Researcher: The target is a bacterial TetR family transcriptional regulator: MTSRAGSEPSTPSRRQQILDIAADLFAHRGFHGVSVADLGAACGISGPALYKHFPSKDAVLAEMLVTISERLLAEGTARVQSSSDAVSAIEALVEWHIEFALEHRALIVVQDRDWSSLPDAARERVRSLQREYVDVWADQLKRAHRGLHTDRARAMAHAAFGLLNSTPHSGLIPDRQMHDLLREMALGALRPPGPAGTGTSWGADRVEA

The starting minibinder is: SNAPLSAEDIRRFLAAFRRLKRVLKEEGASDEELRKFLSRMGQFYQFALELGDEEVIQEARDVMR

In silico complex, binder last:
Amino acid sequence: MTSRAGSEPSTPSRRQQILDIAADLFAHRGFHGVSVADLGAACGISGPALYKHFPSKDAVLAEMLVTISERLLAEGTARVQSSSDAVSAIEALVEWHIEFALEHRALIVVQDRDWSSLPDAARERVRSLQREYVDVWADQLKRAHRGLHTDRARAMAHAAFGLLNSTPHSGLIPDRQMHDLLREMALGALRPPGPAGTGTSWGADRVEA
Amino acid sequence: SNAPLSAEDIRRFLAAFRRLKRVLKEEGASDEELRKFLSRMGQFYQFALELGDEEVIQEARDVMR
């Protein structure tokens, strides 16, 4: 029950508490397997009280996935802006995505399984946010990889997400150890083959295709 | 080829998936956990199909098994 969400906002968000609990329930039971009454009970409120915050279960799913997609993009963008070069930016993006994947395992499950249950507007919004996030990665990959085309950079980002999002829900491996393992594997997979393209740095011999 | 990823790109990611799968098995991952892990290869398997390289497609299948 203890919240570790970043700084407490000046107005504590009951909505965010509901979203977090719902993500866990939906991940375990599936979106259609959780009633509004189930969600209310898990939140310690009545179903009618839940409706004061969300007009429907669909609205809960929509805000859940839009909000986390906004966070993913905003933090990724900020970390790139704080980095001194493309290689450091890629390392920061990998670090961020691992932190996200380990903290939000339930949301990854929900997005993969319950995507078709999203209202159309929310689905389009999430797609747009995800495209932007892919492009944040792709831009840095292009700067780090000599001659890398945009389509290939986007595909590499998607491949990295597939790897990084593949963590199990269980605590089989402590999060720190899982983090280190995922970091090593993702950076290894993203690195150009052979020393010529990385002799000095990933971007030392960059050539526009 | 106009495919988004080269065979070499795909093989680097397959090696990472293979290693992660091995670690999860060694740490006692359940069959369900392994299935969830393997389901995330679907998008990546699609990249192998788009490339059209039969060896790479088979390598991806082998990891997914």

Modeller: Every structure and effect described here comes from computational prediction, not measurement.

Researcher: The first mutant has P4Y and A16I. Binder loop residue Pro4 touches target Ala155, and Ala16 in helix 1 meets target Leu163 and Met185. Do these substitutions leave binding unchanged?

Modeller: No, predicted binding drops sharply. Tyr4 hydrogen-bonds to target Asp151 and Ile16 adds target Ala189, while binder Phe13 loses target Leu190. The bulky ring or the branched isoleucine may disturb the fit.

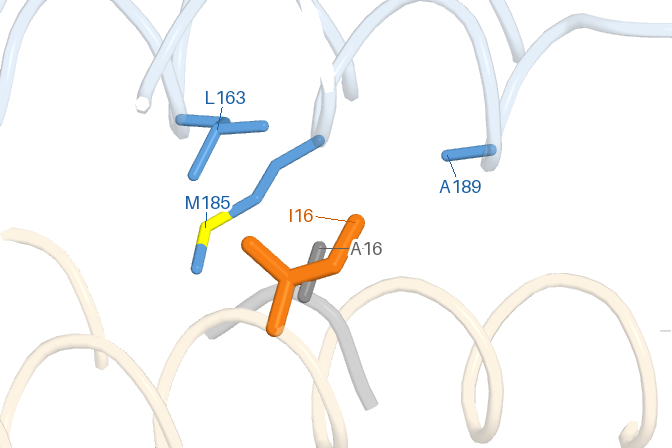
A16I, with the old side chain gray, the new one orange, and target Leu163, Met185 and Ala189 blue. Here and below, any dashes link polar atoms that lie close in one sampled model; only those that persist from model to model count as bonds in the text.

Researcher: Binder loop residue Ser6 grazes target Arg152, and Glu27 in helix 1 rests against target Ile173. Do S6T and E27A cost us any binding?

Modeller: No, the mutant gains predicted binding and becomes the working design. Thr6 sits more firmly against Arg152, and Ala27 keeps the Ile173 contact. Removing a charge beside that hydrophobic residue may help, though either substitution could be responsible.

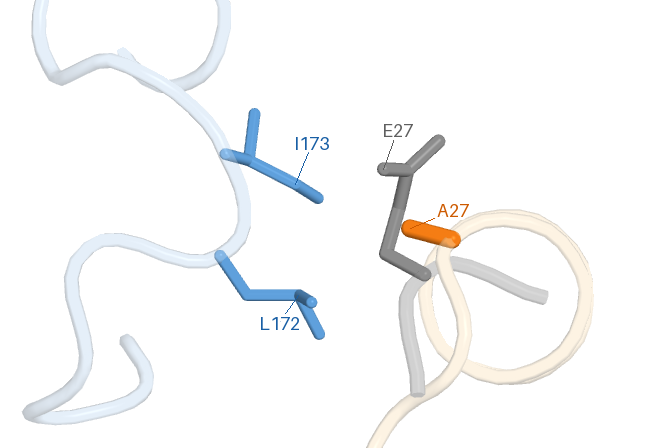
E27A beside target Leu172 and Ile173.

Researcher: Binder loop residue Leu5 touches target Ala155 and Met156. Arg40 in helix 2 forms a salt bridge with target Asp112 and a hydrogen bond to the Asn165 backbone. Might L5E with R40Y make a weaker binder?

Modeller: Yes, a weaker one in the prediction. The binder shifts, with Glu5 against target Pro193 and Tyr40 against target Gly162. Glutamate probably suits leucine's nonpolar patch poorly, though Arg40's bonds vanish too.

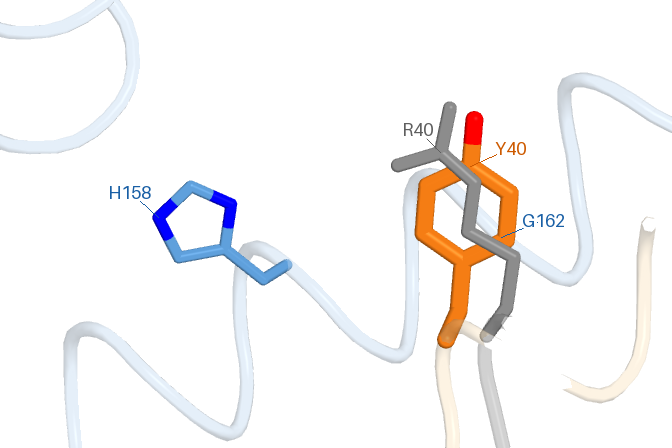
R40Y near target His158 and Gly162, with the old binder overlaid on the new pose.

Researcher: Binder Ala16 touches target Leu163 and Met185, and Ala27 touches target Ile173. True or false: a mutant with A16L and A27L binds about as well as the working design?

Modeller: False; it is predicted to bind far worse. Leu16 adds target Ala189 and Leu27 adds target Leu172, but binder Arg12, Phe13 and Val23 each lose a contact. Extra bulk at either site may displace helix 1.

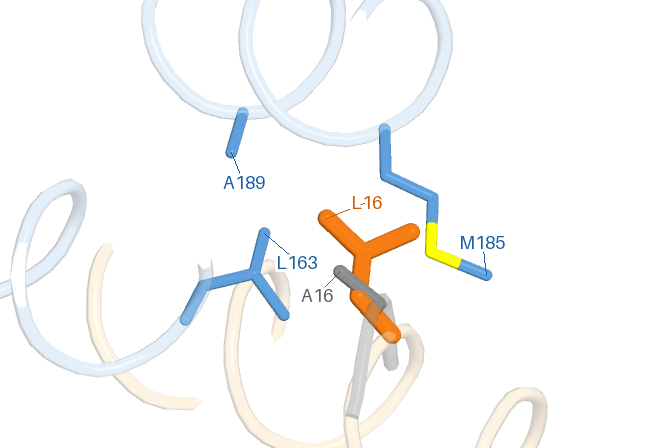
A16L among target Leu163, Met185 and Ala189.

Researcher: L5F and R40F again replace the binder's leucine on target Ala155 and Met156 and its arginine at target Asp112. Does it become less sticky?

Modeller: Yes, it is expected to be far less sticky. No reliable placement emerges, so contacts cannot explain why. Position 5 may need leucine's shape, but that effect isn't isolated.

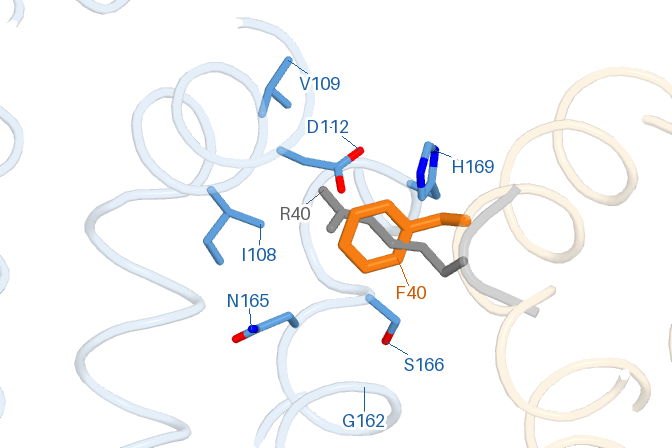
R40F with target residues including Asp112, Asn165 and Ser166.

Researcher: In binder helix 1, Phe13 covers target Ala159, Ala160, Ala189 and Leu190, while Ala16 meets target Leu163 and Met185. Do F13V and A16V leave binding unchanged?

Modeller: No, computed binding falls steeply, and the binder's position becomes uncertain. Valine probably cannot fill the space over those small alanines as a ring does, and two valines may also weaken the helix.

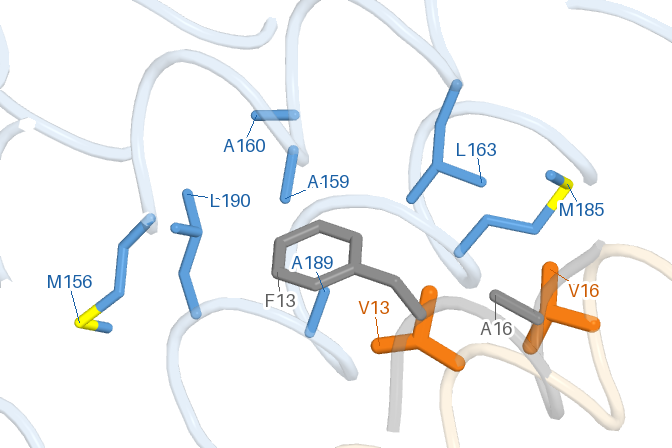
F13V and A16V with target residues including Ala159, Ala160, Leu163 and Ala189.

Researcher: Phe44 in binder helix 2 touches target Ala159 and Gly162, while Glu54 in helix 3 has no lasting target contact. Do F44M and E54P cost us anything?

Modeller: No, predicted binding improves, and both join the working design. Met44 keeps Ala159, binder Val23 and Leu24 reach target Ile173, and Leu24 also meets target Ser170. Flexible methionine may let the helices settle better, or proline may act indirectly through the fold.

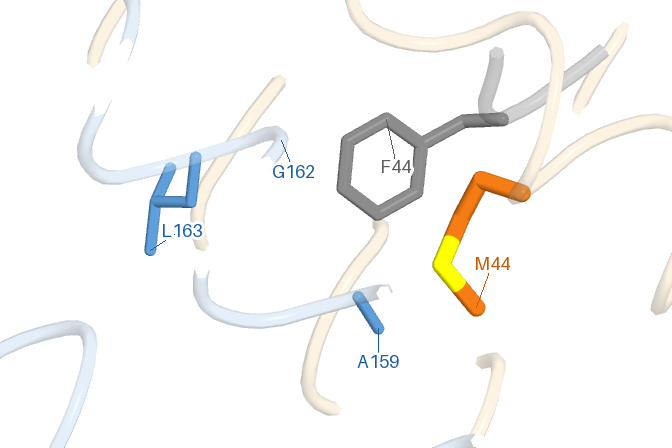
F44M beside target Ala159, Gly162 and Leu163.

Researcher: Binder loop residue Asn2 has no stable target partner, and Glu8 in helix 1 touches target Pro193. I wonder whether N2S with E8D weakens binding.

Modeller: It is not weaker, just equivalent in the prediction, so neither is kept. Neither new residue holds on to the target, which suggests the Pro193 contact matters little.

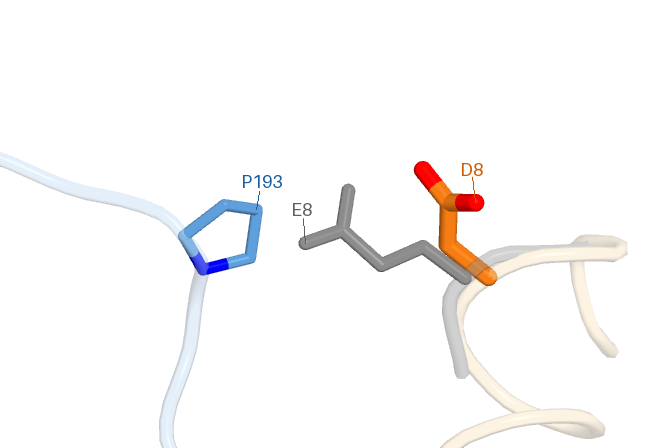
E8D near target Pro193.

Researcher: Binder Ala16 lies against target Leu163 and Met185, and Gln43 in helix 2 brushes target His158. The mutant with A16M and Q43L matches the working design: true or false?

Modeller: True, modelled binding is about equal, and the working design stands. Met16 keeps alanine's partners and Leu43 leans on His158, but binder Phe13 loses target Leu190. Gains and losses may cancel.

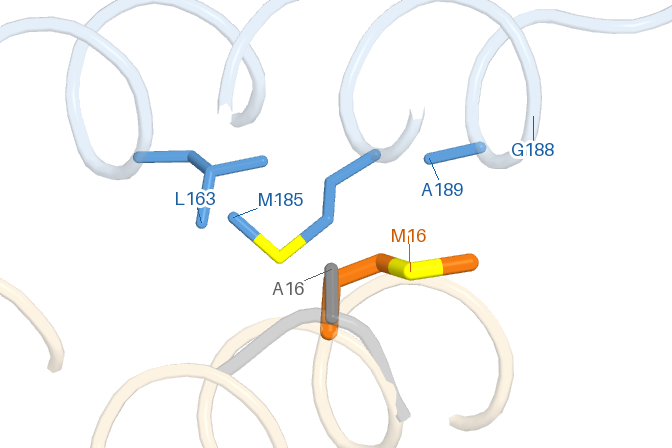
A16M among target Leu163, Met185, Gly188 and Ala189.

Researcher: A16L changes that same alanine, and M44L replaces the binder methionine touching target Ala159. Does the binder become less sticky?

Modeller: No, it is predicted to be stickier, and this becomes the working design. Leu16 keeps target Leu163 and Met185, Leu44 only skims Ala159, and binder Arg40 gains target Gly162 and a hydrogen bond to His169. Helix 2 may sit better, though neither substitution is isolated. Since Leu16 fits here, A27L looks the likelier cause of the earlier drop.

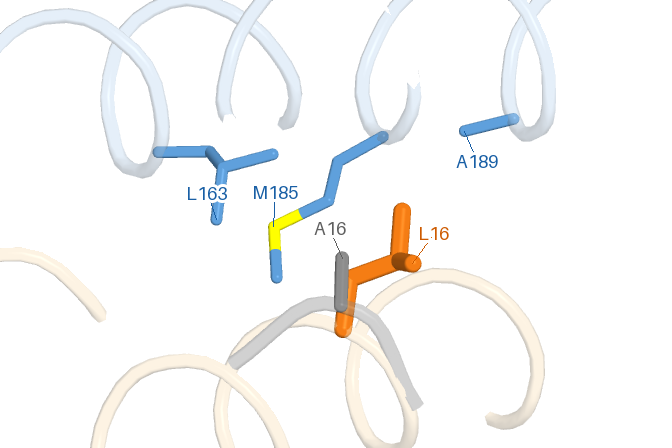
A16L beside target Leu163, Met185 and Ala189.

Researcher: In binder helix 1, Asp9 forms a salt bridge with target Arg152, and Ala27 touches target Ile173. Do D9E and A27I leave binding unchanged?

Modeller: No, predicted binding goes far down. Glu9 keeps the bridge and Ile27 adds target Leu172, but binder Val23 loses target Leu181, as it did alongside Leu27. Arg40's bond to target His169 also goes. Position 27 seems to tolerate bulky hydrophobic side chains poorly.

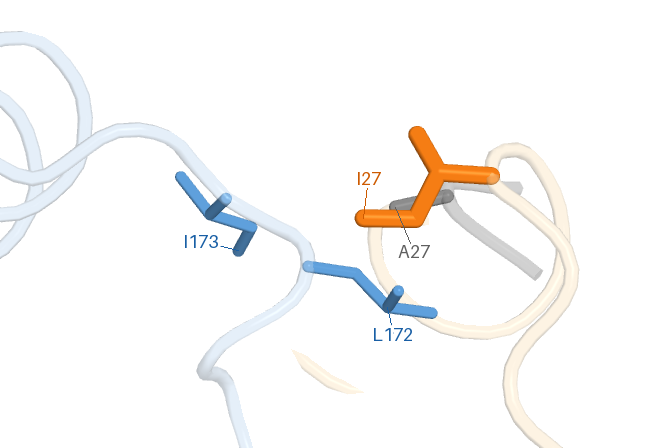
A27I beside target Leu172 and Ile173.

Researcher: Binder Pro4 now lightly touches target Asp151, Arg152 and Ala155, while Leu16 rests on target Leu163 and Met185. Do P4D and L16A cost any binding?

Modeller: No cost; computed binding holds, and the working design stays. Asp4 lies near the like-charged Asp151, Ala16 keeps both partners, and binder Phe13 regains target Leu190. Leucine's bulk at position 16 appears dispensable.

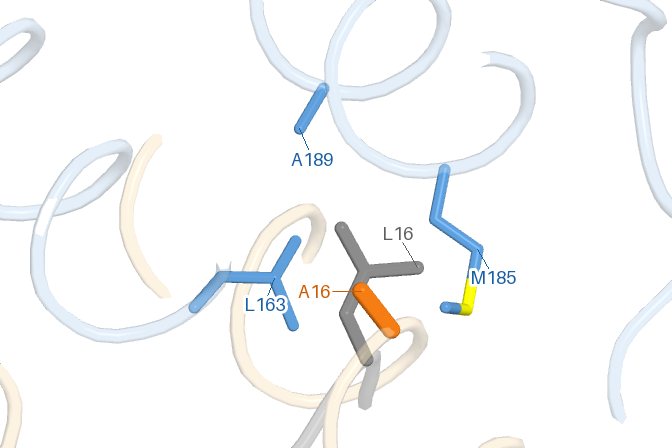
L16A among target Leu163, Met185 and Ala189.

Researcher: In binder helix 2, Phe37 contacts target Ser166 and His169, and Phe47 contacts target Ala155 and His158. Could you tell me whether F37K with F47Y makes a weaker binder?

Modeller: Yes, it is predicted to be weaker. Lys37 turns to target Pro168 and hydrogen-bonds to the Thr167 backbone, while binder Arg40 loses its His169 bond. Tyr47 keeps the old contacts, so lost nonpolar packing at position 37 is the likelier reason.

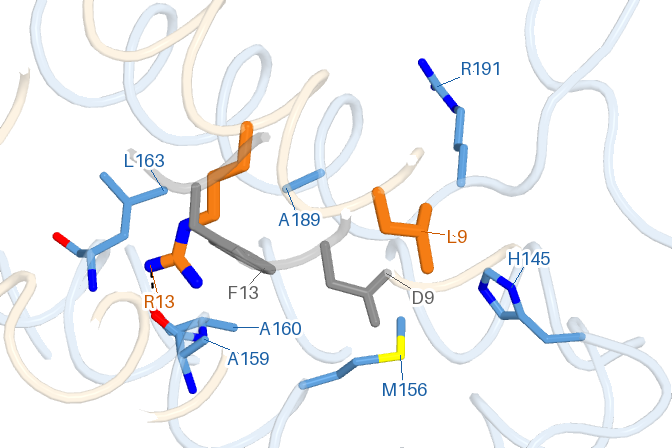
F37K with target residues including Ser166, Thr167, Pro168 and His169.

Researcher: L16R and F37L replace the binder's leucine on target Leu163 and Met185 and its ring on target Ser166 and His169. True or false: binding stays about equal?

Modeller: True, as modelled, so neither is carried forward. Arg16 retains both partners and hydrogen-bonds to the target backbone at Met185 and Gly188, while Leu37 keeps Ser166. Arginine's long nonpolar stem probably stands in for leucine.

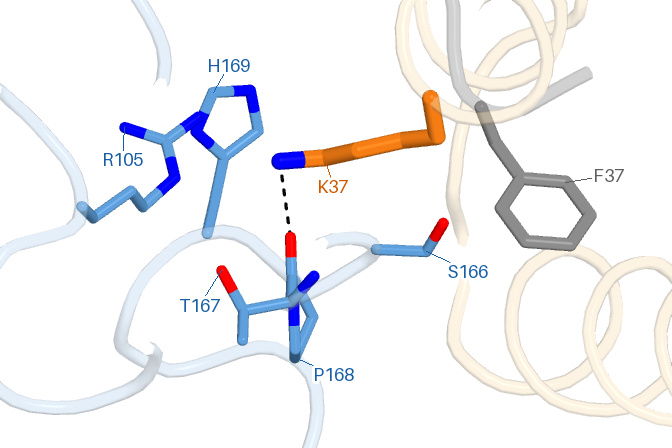

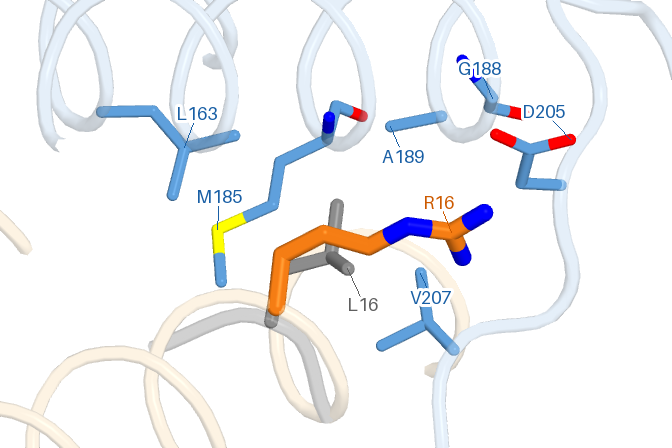

L16R with target residues including Leu163, Met185, Gly188 and Val207.

Researcher: Binder Leu16 touches target Leu163 and Met185, and Arg40 bonds with target Asp112, Asn165 and His169. With L16A and R40F, does the binder become less sticky?

Modeller: No, it is predicted to be about equally sticky, and the working design is unchanged. Ala16 keeps its partners, and Phe40 lies against target Ile108, Asp112, Asn165 and Ser166. Packing may replace the polar bonds, which points to Leu5 as the costlier loss in the earlier pairs.

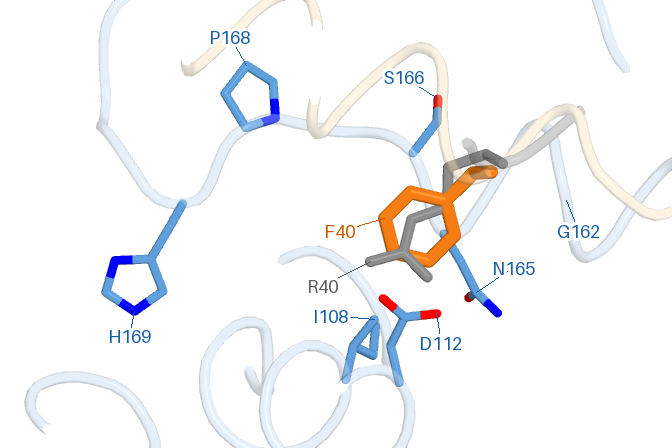
R40F with target residues including Ile108, Asp112, Asn165 and Ser166.

Researcher: Which design is best overall?

Modeller: The working design, carrying S6T, A16L, E27A, F44L and E54P, is predicted to bind far better than the start: SNAPLTAEDIRRFLALFRRLKRVLKEAGASDEELRKFLSRMGQLYQFALELGDPEVIQEARDVMR

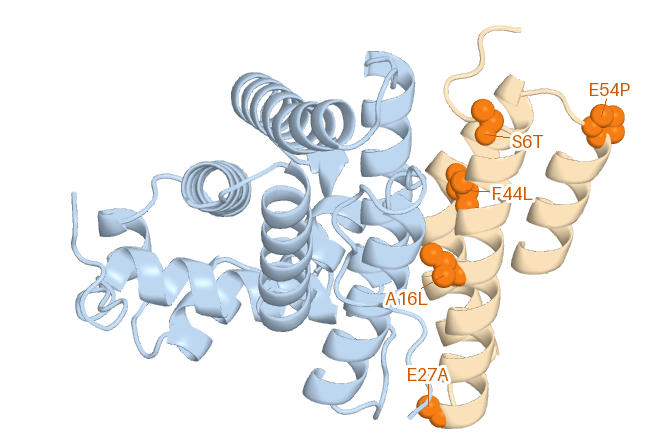
The final complex, with the target pale blue, the binder pale orange and the changed side chains as orange spheres.

Researcher: What does this target want from a binder?

Modeller: The predictions favor a hydrophobic face on helix 1, with Phe13 over target Ala159, Ala160 and Ala189, and Phe17, Leu20 and Val23 along target Leu163, Met185 and Leu181. They favor leucine at position 5 and alanine at 27, while binder Asp9 and Arg19 pair with target Arg152 and Glu184.

On helix 2, they favor a nonpolar residue at 37, arginine or phenylalanine at 40, and perhaps leucine or methionine at 44, with Phe47 against target His158. Position 16 accepts alanine, leucine, methionine or arginine.

Because substitutions come in pairs, the cautions are inferences: avoid small or charged residues at 13, glutamate or phenylalanine at 5, bulky hydrophobic residues at 27, lysine at 37, and possibly valine or isoleucine at 16.